Mutations in a minibinder against barnacle troponin C

Troponin C, isoform 1, from Balanus nubilus presents a binder with a mixed surface. Patches of methionine, leucine and phenylalanine lie among many acidic side chains, so a partner has to cover oily ground without stranding charges away from water. The starting design, an 85-residue minibinder, lays its long first helix across both lobes of the target, with further contacts from its opening loop and third helix. Every structure and binding effect here is computed, and none has been measured.

Target sequence: SPDGEYAEETGLEKEQIVVLRRAFDSFDRDKKGYISPETVSDILRMMGIKVSSTSFKQIIEEIDEDGSGQIEFSEFLQLAAKFLIEEDEEAMMKELKEAFRLYDKEGNGYITTQTLKEILHELDARLTAEELVGIIEEIDEDGSGTVDFDEFMAMMTG

Starting binder: MNFSRKTRRVLDKLFRPIFIKRNIRRLFILLKFFRMVLKLDGDEELIREVDEVREELEDFYENNTPEEAEEVFARILRKIRRILA

This is the structural model for those sequences.
């Protein structure tokens, strides 16, 4: 379905796409197939998304290729996805840094694989020493004995 | 970043609080937006249903345990899908 294709293209969940389509349709009451950039701005503000006017104008220029001032649903969805994902990523990054700091109490910029092993064993006491070694080997591919923040983030997203 | 299924499962336990918070944030954004759409359409009965789901999410967020999170989240998603239908 078109919503399934949009989900893959935008990174939005299908439920978010359905809600955004309903919002688009509510503002496009004459069923012209498009809404104005000003209407898009109003919708995003209603969603609680804070967008600088400079950033918004640049993005509108990118998606409104012919400068028509006519934003179709696919273009609206692309724009909404950008702000929703950007805001969510920002909050998630902050939380991931807080979690990393919890395990890197000394502020070294890394977590030792020994510390990580202890953390994982506490999370799941059924893990054997052999299983823990195997997991650590997957995480610490280069055998450095440490996991920095980028590698920690890869553990979450990989 | 191709972790084995066993490793992925263990790492998901490690990051579960972050995933739960992410899912809750996405639901709050979705419900806030849906409420405004319903308000524009004048559908006050569905606004009440949305507000009840929001209240349920707030209670969950403040009192959550990892073991309960998936069942509560799935129940809330089913309510949202019914309302969207």
């Amino acid at each position: 379905s078109p919503d399934g294709e949009y989900a893959e293209e935008t990174g939005l969940e299908k439920e978010q796409i359905v809600v955004l389509r309903r919002a688009f349709d509510s503002f496009d009451r004459d069923k012209k197939g498009y809404i104005s950039p000003e209407t898009v701005s109003d919708i995003l503000r209603m969603m609680g998304i804070k967008v600088s006017s400079t950033s918004f104008k640049q993005i509108i220029e990118e998606i409104d290729e012919d400068g028509s001032g006519q934003i179709e649903f696919s273009e609206f969805l692309q724009l909404a996805a950008k702000f929703l994902i950007e805001e969510d990523e920002e909050a998630m990054m902050k939380e991931l840094k807080e979690a990393f700091r919890l395990y890197d109490k000394e502020g070294n910029g890394y977590i030792t694989t020994q510390t990580l092993k202890e953390i994982l064993h506490e999370l799941d006491a059924r893990l054997t020493a052999e299983e823990l070694v195997g997991i650590i080997e997957e995480i610490d591919e280069d055998g450095s004995g440490t996991v920095d923040f980028d590698e920690f983030m890869a553990m979450m997203t990989g | 970043m191709n972790f084995s299924r066993k490793t992925r499962r263990v790492l998901d336990k490690l990051f579960r609080p972050i995933f739960i918070k992410r899912n809750i944030r996405r639901l709050f954004i979705l419900l806030k937006f849906f409420r405004m759409v319903l308000k524009l359409d004048g559908d006050e009965e569905l606004i009440r249903e949305v507000d009840e789901v929001r209240e349920e999410l707030e209670d969950f967020y403040e009192n959550n345990t990892p073991e309960e999170a998936e069942e509560v989240f799935a129940r809330i998603l089913r309510k949202i899908r019914r309302i969207l239908a």

Each round mutates the incumbent, the best design so far, and is judged against it.

It would seem that S4R, in the opening loop, leaves predicted affinity for the target higher. Binder Ser4 hydrogen-bonds to target Glu138 through backbone and side chain, whereas Arg4 keeps the backbone bond and rests against the glutamate. Farther off, binder Val10 gains target Leu120 and binder Phe34 gains target Ala23, so the benefit may not be local. Arg4 is carried forward.

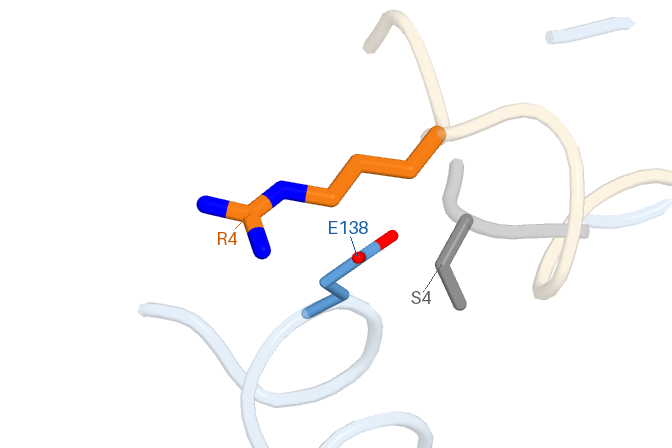
S4R beside target Glu138, with the old binder laid onto the new pose, the old side chain gray, the new one orange and the target residue blue. Throughout, dashed lines are the polar contacts of just the one model drawn; some don't hold up in repeat predictions, and the text doesn't count them.

Predicted affinity following L77Y turns out far lower. Binder Leu77, in the third helix, lies against target Glu15, and with tyrosine there the binder cannot be placed reliably. The ring may be too bulky, but no contacts are available to confirm that. Leu77 stays.

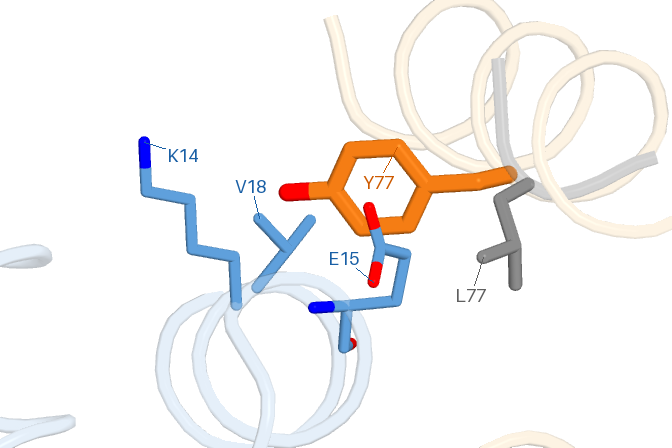
L77Y laid onto the earlier design's pose, near target Lys14, Glu15 and Val18.

The short version for M36F: likely worse binding. Late in the first helix, binder Met36 touches target Met46, and Phe36 reaches Met47 as well. Meanwhile binder Asn23 loses its hydrogen bond to target Gln16, a possible cost of fitting the rigid ring. The incumbent stands.

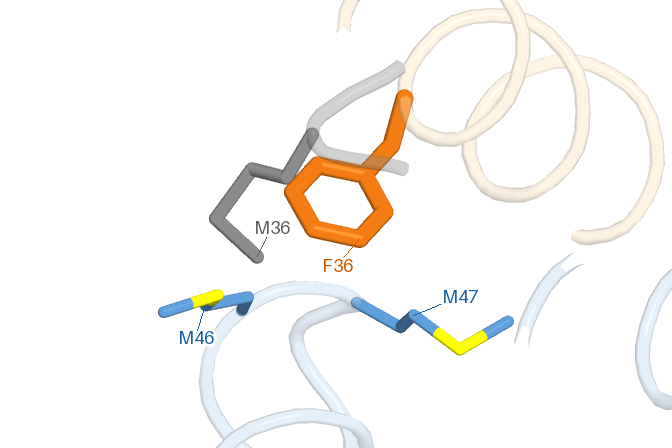
M36F with target Met46 and Met47.

Together, I18W and K21Y would seem to lower predicted affinity. Midway along the first helix, binder Ile18 fits against target Glu95, Leu96 and Met156, while Trp18 meets only Ala99. Binder Tyr21 gives up the lysine's contact with target Glu95 and finds no lasting replacement. Either loss could be responsible, and neither mutation is kept.

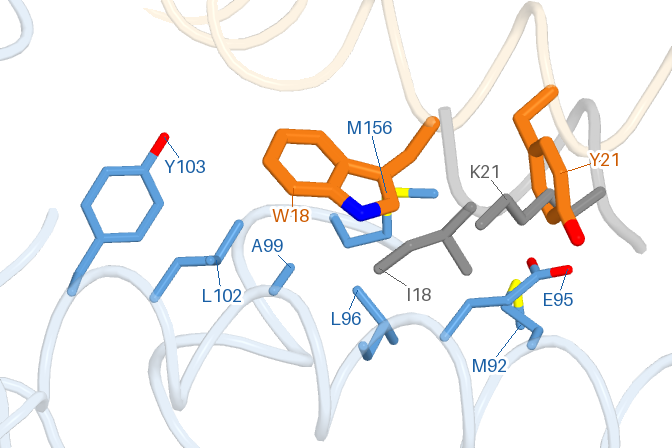
I18W and K21Y among target Glu95, Leu96, Ala99 and Met156.

Computed affinity following F33H with M36F turns out higher. Binder Phe33 sits among target Ala23, Phe27, Ile43, Met46 and Met47. His33 instead lies against target Met47 and Ile49 and hydrogen-bonds to Gln16, while binder Phe36 again covers both methionines. Since M36F alone ranks worse, the histidine makes the difference, plausibly because it combines a flat ring with a polar edge. Both mutations enter the incumbent.

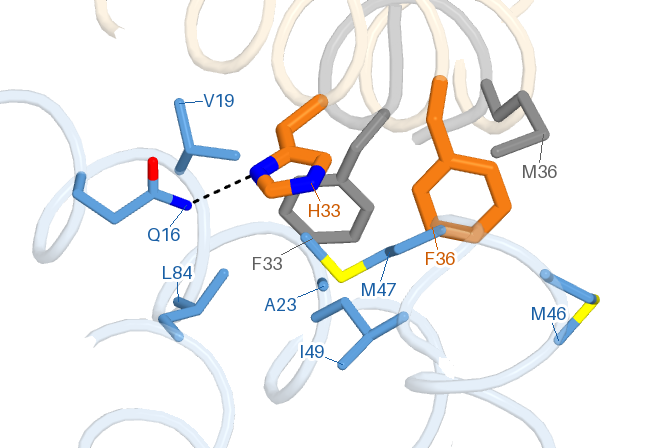
F33H and M36F near target Gln16, Met46, Met47 and Ile49, with the old binder laid onto the new pose.

For K6E, the short version is likely far worse binding. At the start of the first helix, binder Lys6 forms a salt bridge with target Glu131. Glu6 forfeits it and puts a negative charge near target Asp124. Neighbouring hydrogen bonds to target Glu138 and Met155 also vanish, suggesting that repulsion unsettles this whole end. Lys6 is retained.

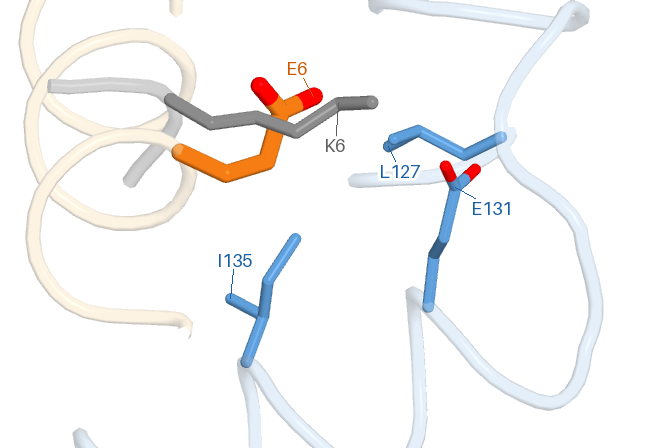
K6E with target Leu127, Glu131 and Ile135.

It would seem that R22K with R81S leaves modelled affinity about where it was. Binder Lys22 preserves the contact with target Met92 and adds Asp88. In the third helix, Ser81 replaces a salt bridge to target Glu15 with a hydrogen bond. Both positions keep their partners, which may explain the tolerance. The incumbent is unchanged.

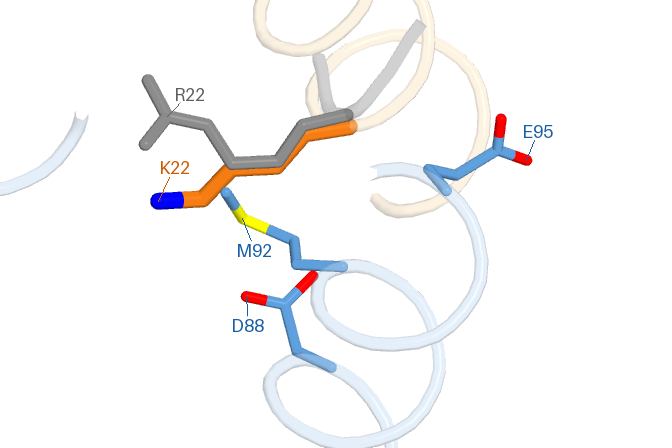
R22K with target Asp88, Met92 and Glu95.

Expected affinity after K21A and R22N turns out essentially unchanged. Binder Ala21 loses the lysine's salt bridge to target Glu98 and only grazes Glu95, while binder Asn22 still meets target Met92. These two positive charges appear dispensable here, but the variant is not adopted.

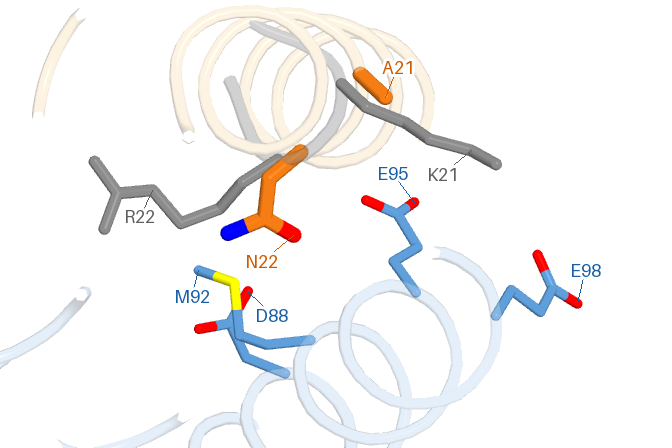
K21A and R22N near target Asp88, Met92, Glu95 and Glu98.

In short, K21R with H33L likely binds far worse. Binder Arg21 stays against target Glu95 but lacks the bridge to Glu98. Binder Leu33 contacts target Ala23, Ile43 and Met47 and cannot hydrogen-bond to Gln16. The previous round tolerates losing that bridge, so suspicion falls on the leucine, though it is not tested alone. Both mutations are dropped.

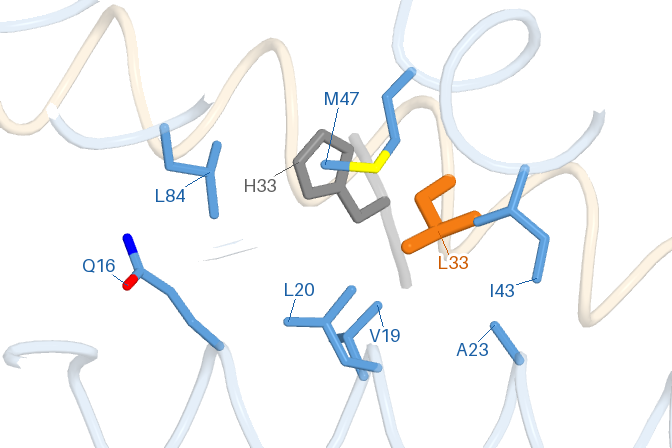
H33L among target Gln16, Ala23, Ile43 and Met47.

L11Y and L40S would seem to leave predicted affinity much lower. Binder Tyr11 touches target Met155 just as the leucine does, although binder Arg8 loses its bond to that residue's backbone. At the helix's other end, Leu40 leans on target Phe27, whereas Ser40 scarcely reaches Phe27 or Met46. Lost hydrophobic cover, crowding by tyrosine or both could be at work. The leucines remain.

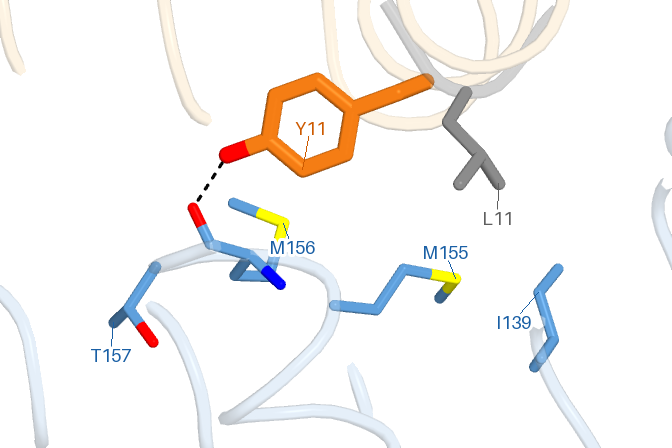
L11Y with target Ile139, Met155, Met156 and Thr157.

Modelled affinity following F3Y and R8P turns out about the same. In the binder's loop, Tyr3 leaves target Glu138 and merely brushes Gly158. Binder Pro8 trades the arginine's hydrogen bond to the target Met155 backbone for contact with Ile135. Hydrogen bonds to target Glu138 go too, and the contacts do not explain why this costs so little. The incumbent holds.

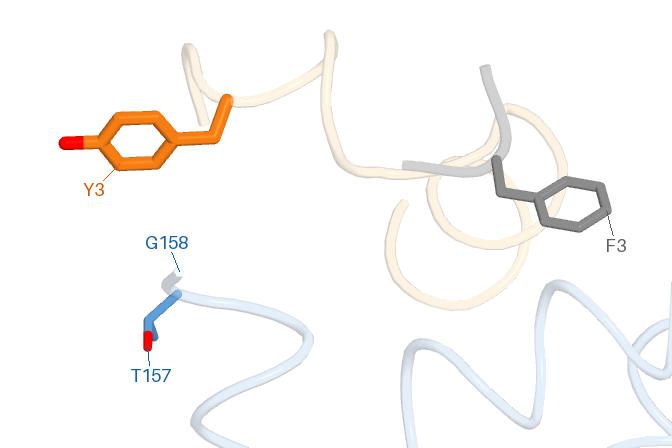
F3Y near target Thr157 and Gly158, with the old binder laid onto the new pose.

The short version for V10I with L14V: likely no change in binding. Early in the first helix, Ile10 keeps target Leu127 and Ile135 but loses Leu120, while binder Val14 keeps target Leu120 and Leu123 but loses Tyr103. The patch remains covered by aliphatic side chains, which is perhaps enough. Neither mutation goes forward.

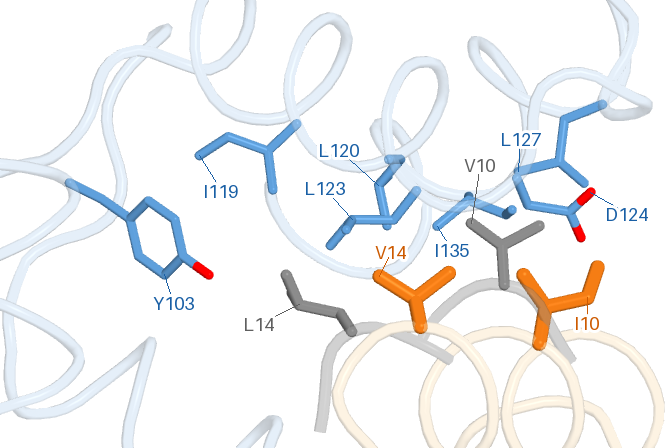
V10I and L14V among target Tyr103, Leu120, Leu123, Leu127 and Ile135.

It would seem that F36H with L40K leaves computed affinity far lower. In the incumbent, Phe36 and Leu40 cover target Met46, Met47 and Phe27, but the variant settles into no dependable arrangement. A polar ring and a charged amine probably suit this oily surface poorly, though their effects cannot be separated. Both are set aside.

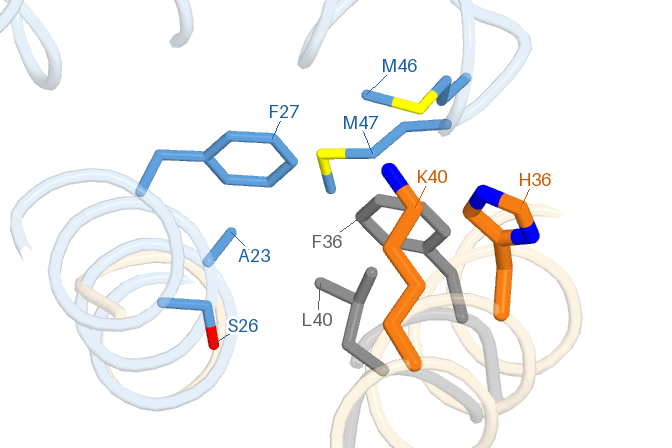
F36H and L40K laid onto the earlier design's pose, near target Phe27, Met46 and Met47.

Predicted affinity following R4S and D41E turns out higher. Binder Ser4 returns, restoring its side-chain hydrogen bond to target Glu138. At the end of the first helix, Glu41 keeps the aspartate's salt bridge to target Arg22, perhaps with a more comfortable reach. The first round favors arginine over serine, which hints at Glu41, but the background has changed and neither mutation is isolated. This variant becomes the incumbent.

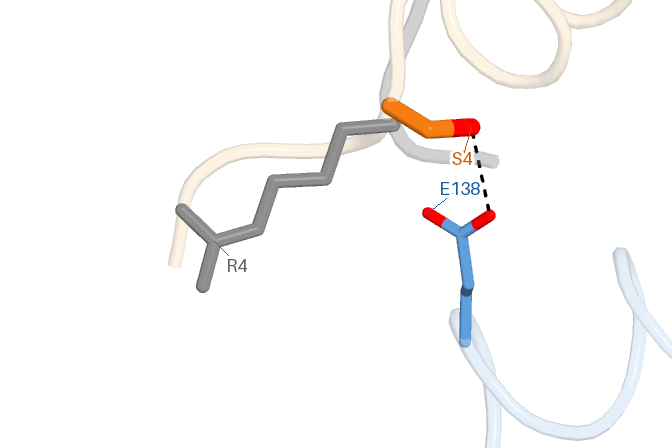
R4S with target Glu138.

For H33F, the short version is likely worse binding. Binder His33 now hydrogen-bonds to target Gln16 and the backbone of Met47. Phe33 preserves contact with target Met47 and Ile49 and adds Leu84, but can form neither bond. This single change supports the inference that the ring's polar atoms matter. His33 stays.

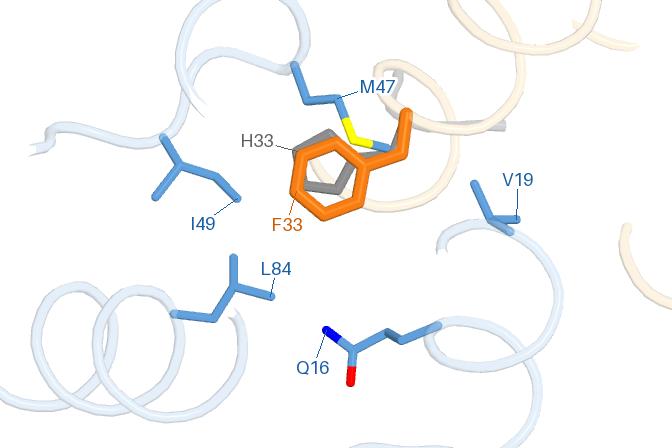
H33F among target Gln16, Met47, Ile49 and Leu84.

K13Y would seem to leave expected affinity roughly where it was. Binder Lys13, in the first helix, lies along target Leu123 and pairs with Asp124. Tyr13 keeps only the leucine contact, so the salt bridge may contribute little, or the ring may compensate. The incumbent keeps its lysine.

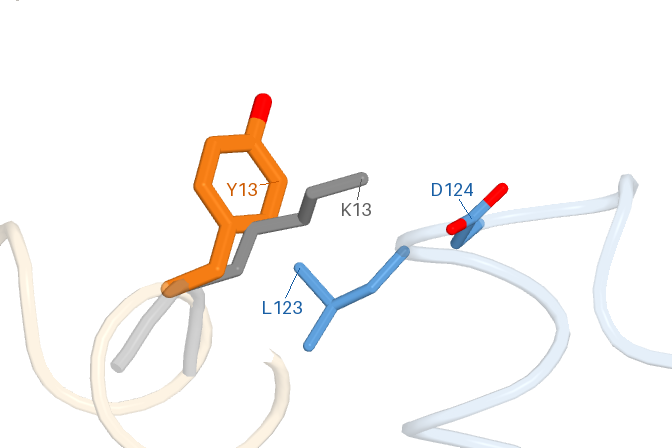
K13Y with target Leu123 and Asp124.

Computed affinity after F15R turns out about unchanged. Binder Phe15 nestles among target Leu96, Phe152, Met155 and Met156. Arg15 runs alongside target Met156 and hydrogen-bonds to the backbones of both methionines. Carbonyls at a helix end are good partners for arginine, which may offset the lost hydrophobic contact. Phe15 is retained.

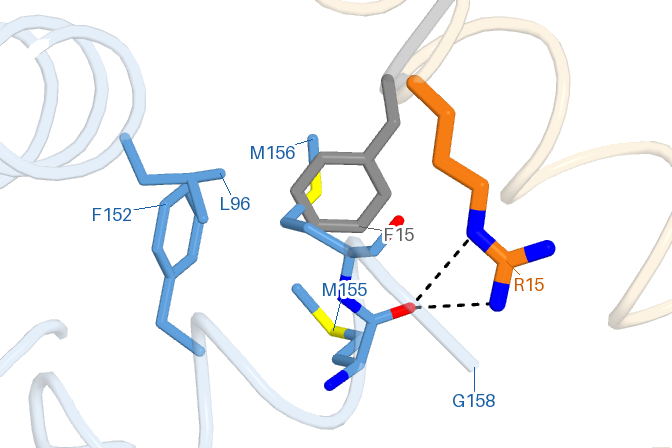
F15R near target Leu96, Phe152, Met155 and Met156.

The short version for K21R with I29K: likely no change in binding. Binder Arg21 maintains the salt bridge to target Glu95. Binder Ile29 only skims target Gln16 and Leu84, whereas Lys29 pairs with Glu87. Binder Arg22 loses its bridge to target Asp88, so the charge pairs may simply be redistributed. The incumbent stands.

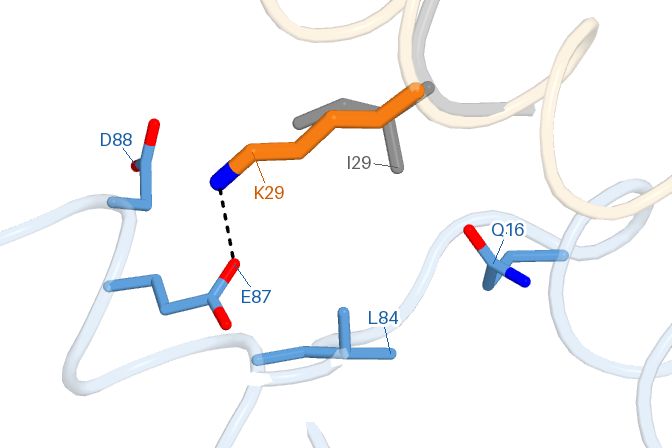
I29K with target Gln16, Leu84, Glu87 and Asp88.

The best design overall comes from the R4S and D41E round. It differs from the start by F33H, M36F and D41E, is predicted to bind far better, and has a confidently modelled interface.

Final binder: MNFSRKTRRVLDKLFRPIFIKRNIRRLFILLKHFRFVLKLEGDEELIREVDEVREELEDFYENNTPEEAEEVFARILRKIRRILA

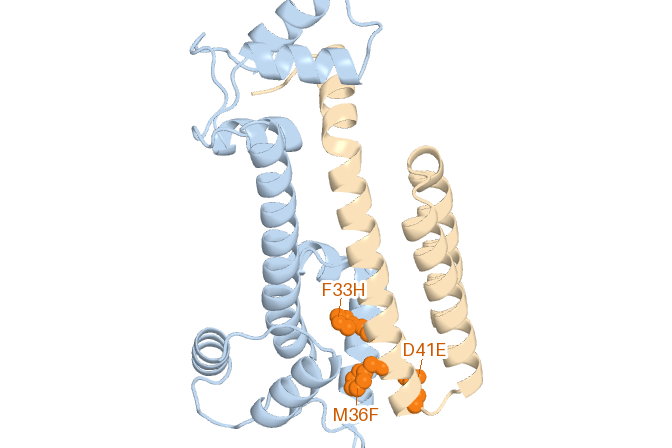
The final complex, with the target pale blue, the binder pale orange and the side chains that differ from the start as orange spheres.

The predictions favor a long helix with a hydrophobic face and well-placed polar groups. The clearest preference is histidine at binder position 33, where it can touch target Met47 and Ile49 while hydrogen-bonding to Gln16. Binder positions 36 and 40 appear to need hydrophobic side chains over target Met46, Met47 and Phe27, although Phe36 is no gain by itself. Binder Glu41 supplies an acidic partner for target Arg22. Toward the other lobe, the favored design keeps Lys6 opposite target Glu131 and aliphatic side chains at binder positions 10, 11, 14 and 18.

The predictions leave latitude for some substitutions at binder positions 3, 8, 13, 15, 21, 22, 29 and 81. They argue against glutamate at 6, tyrosine at 77 and a purely hydrophobic residue at 33. On the evidence of paired mutations only, they also discourage polar residues at 36 and 40, tyrosine at 11, and large aromatics at 18 and 21.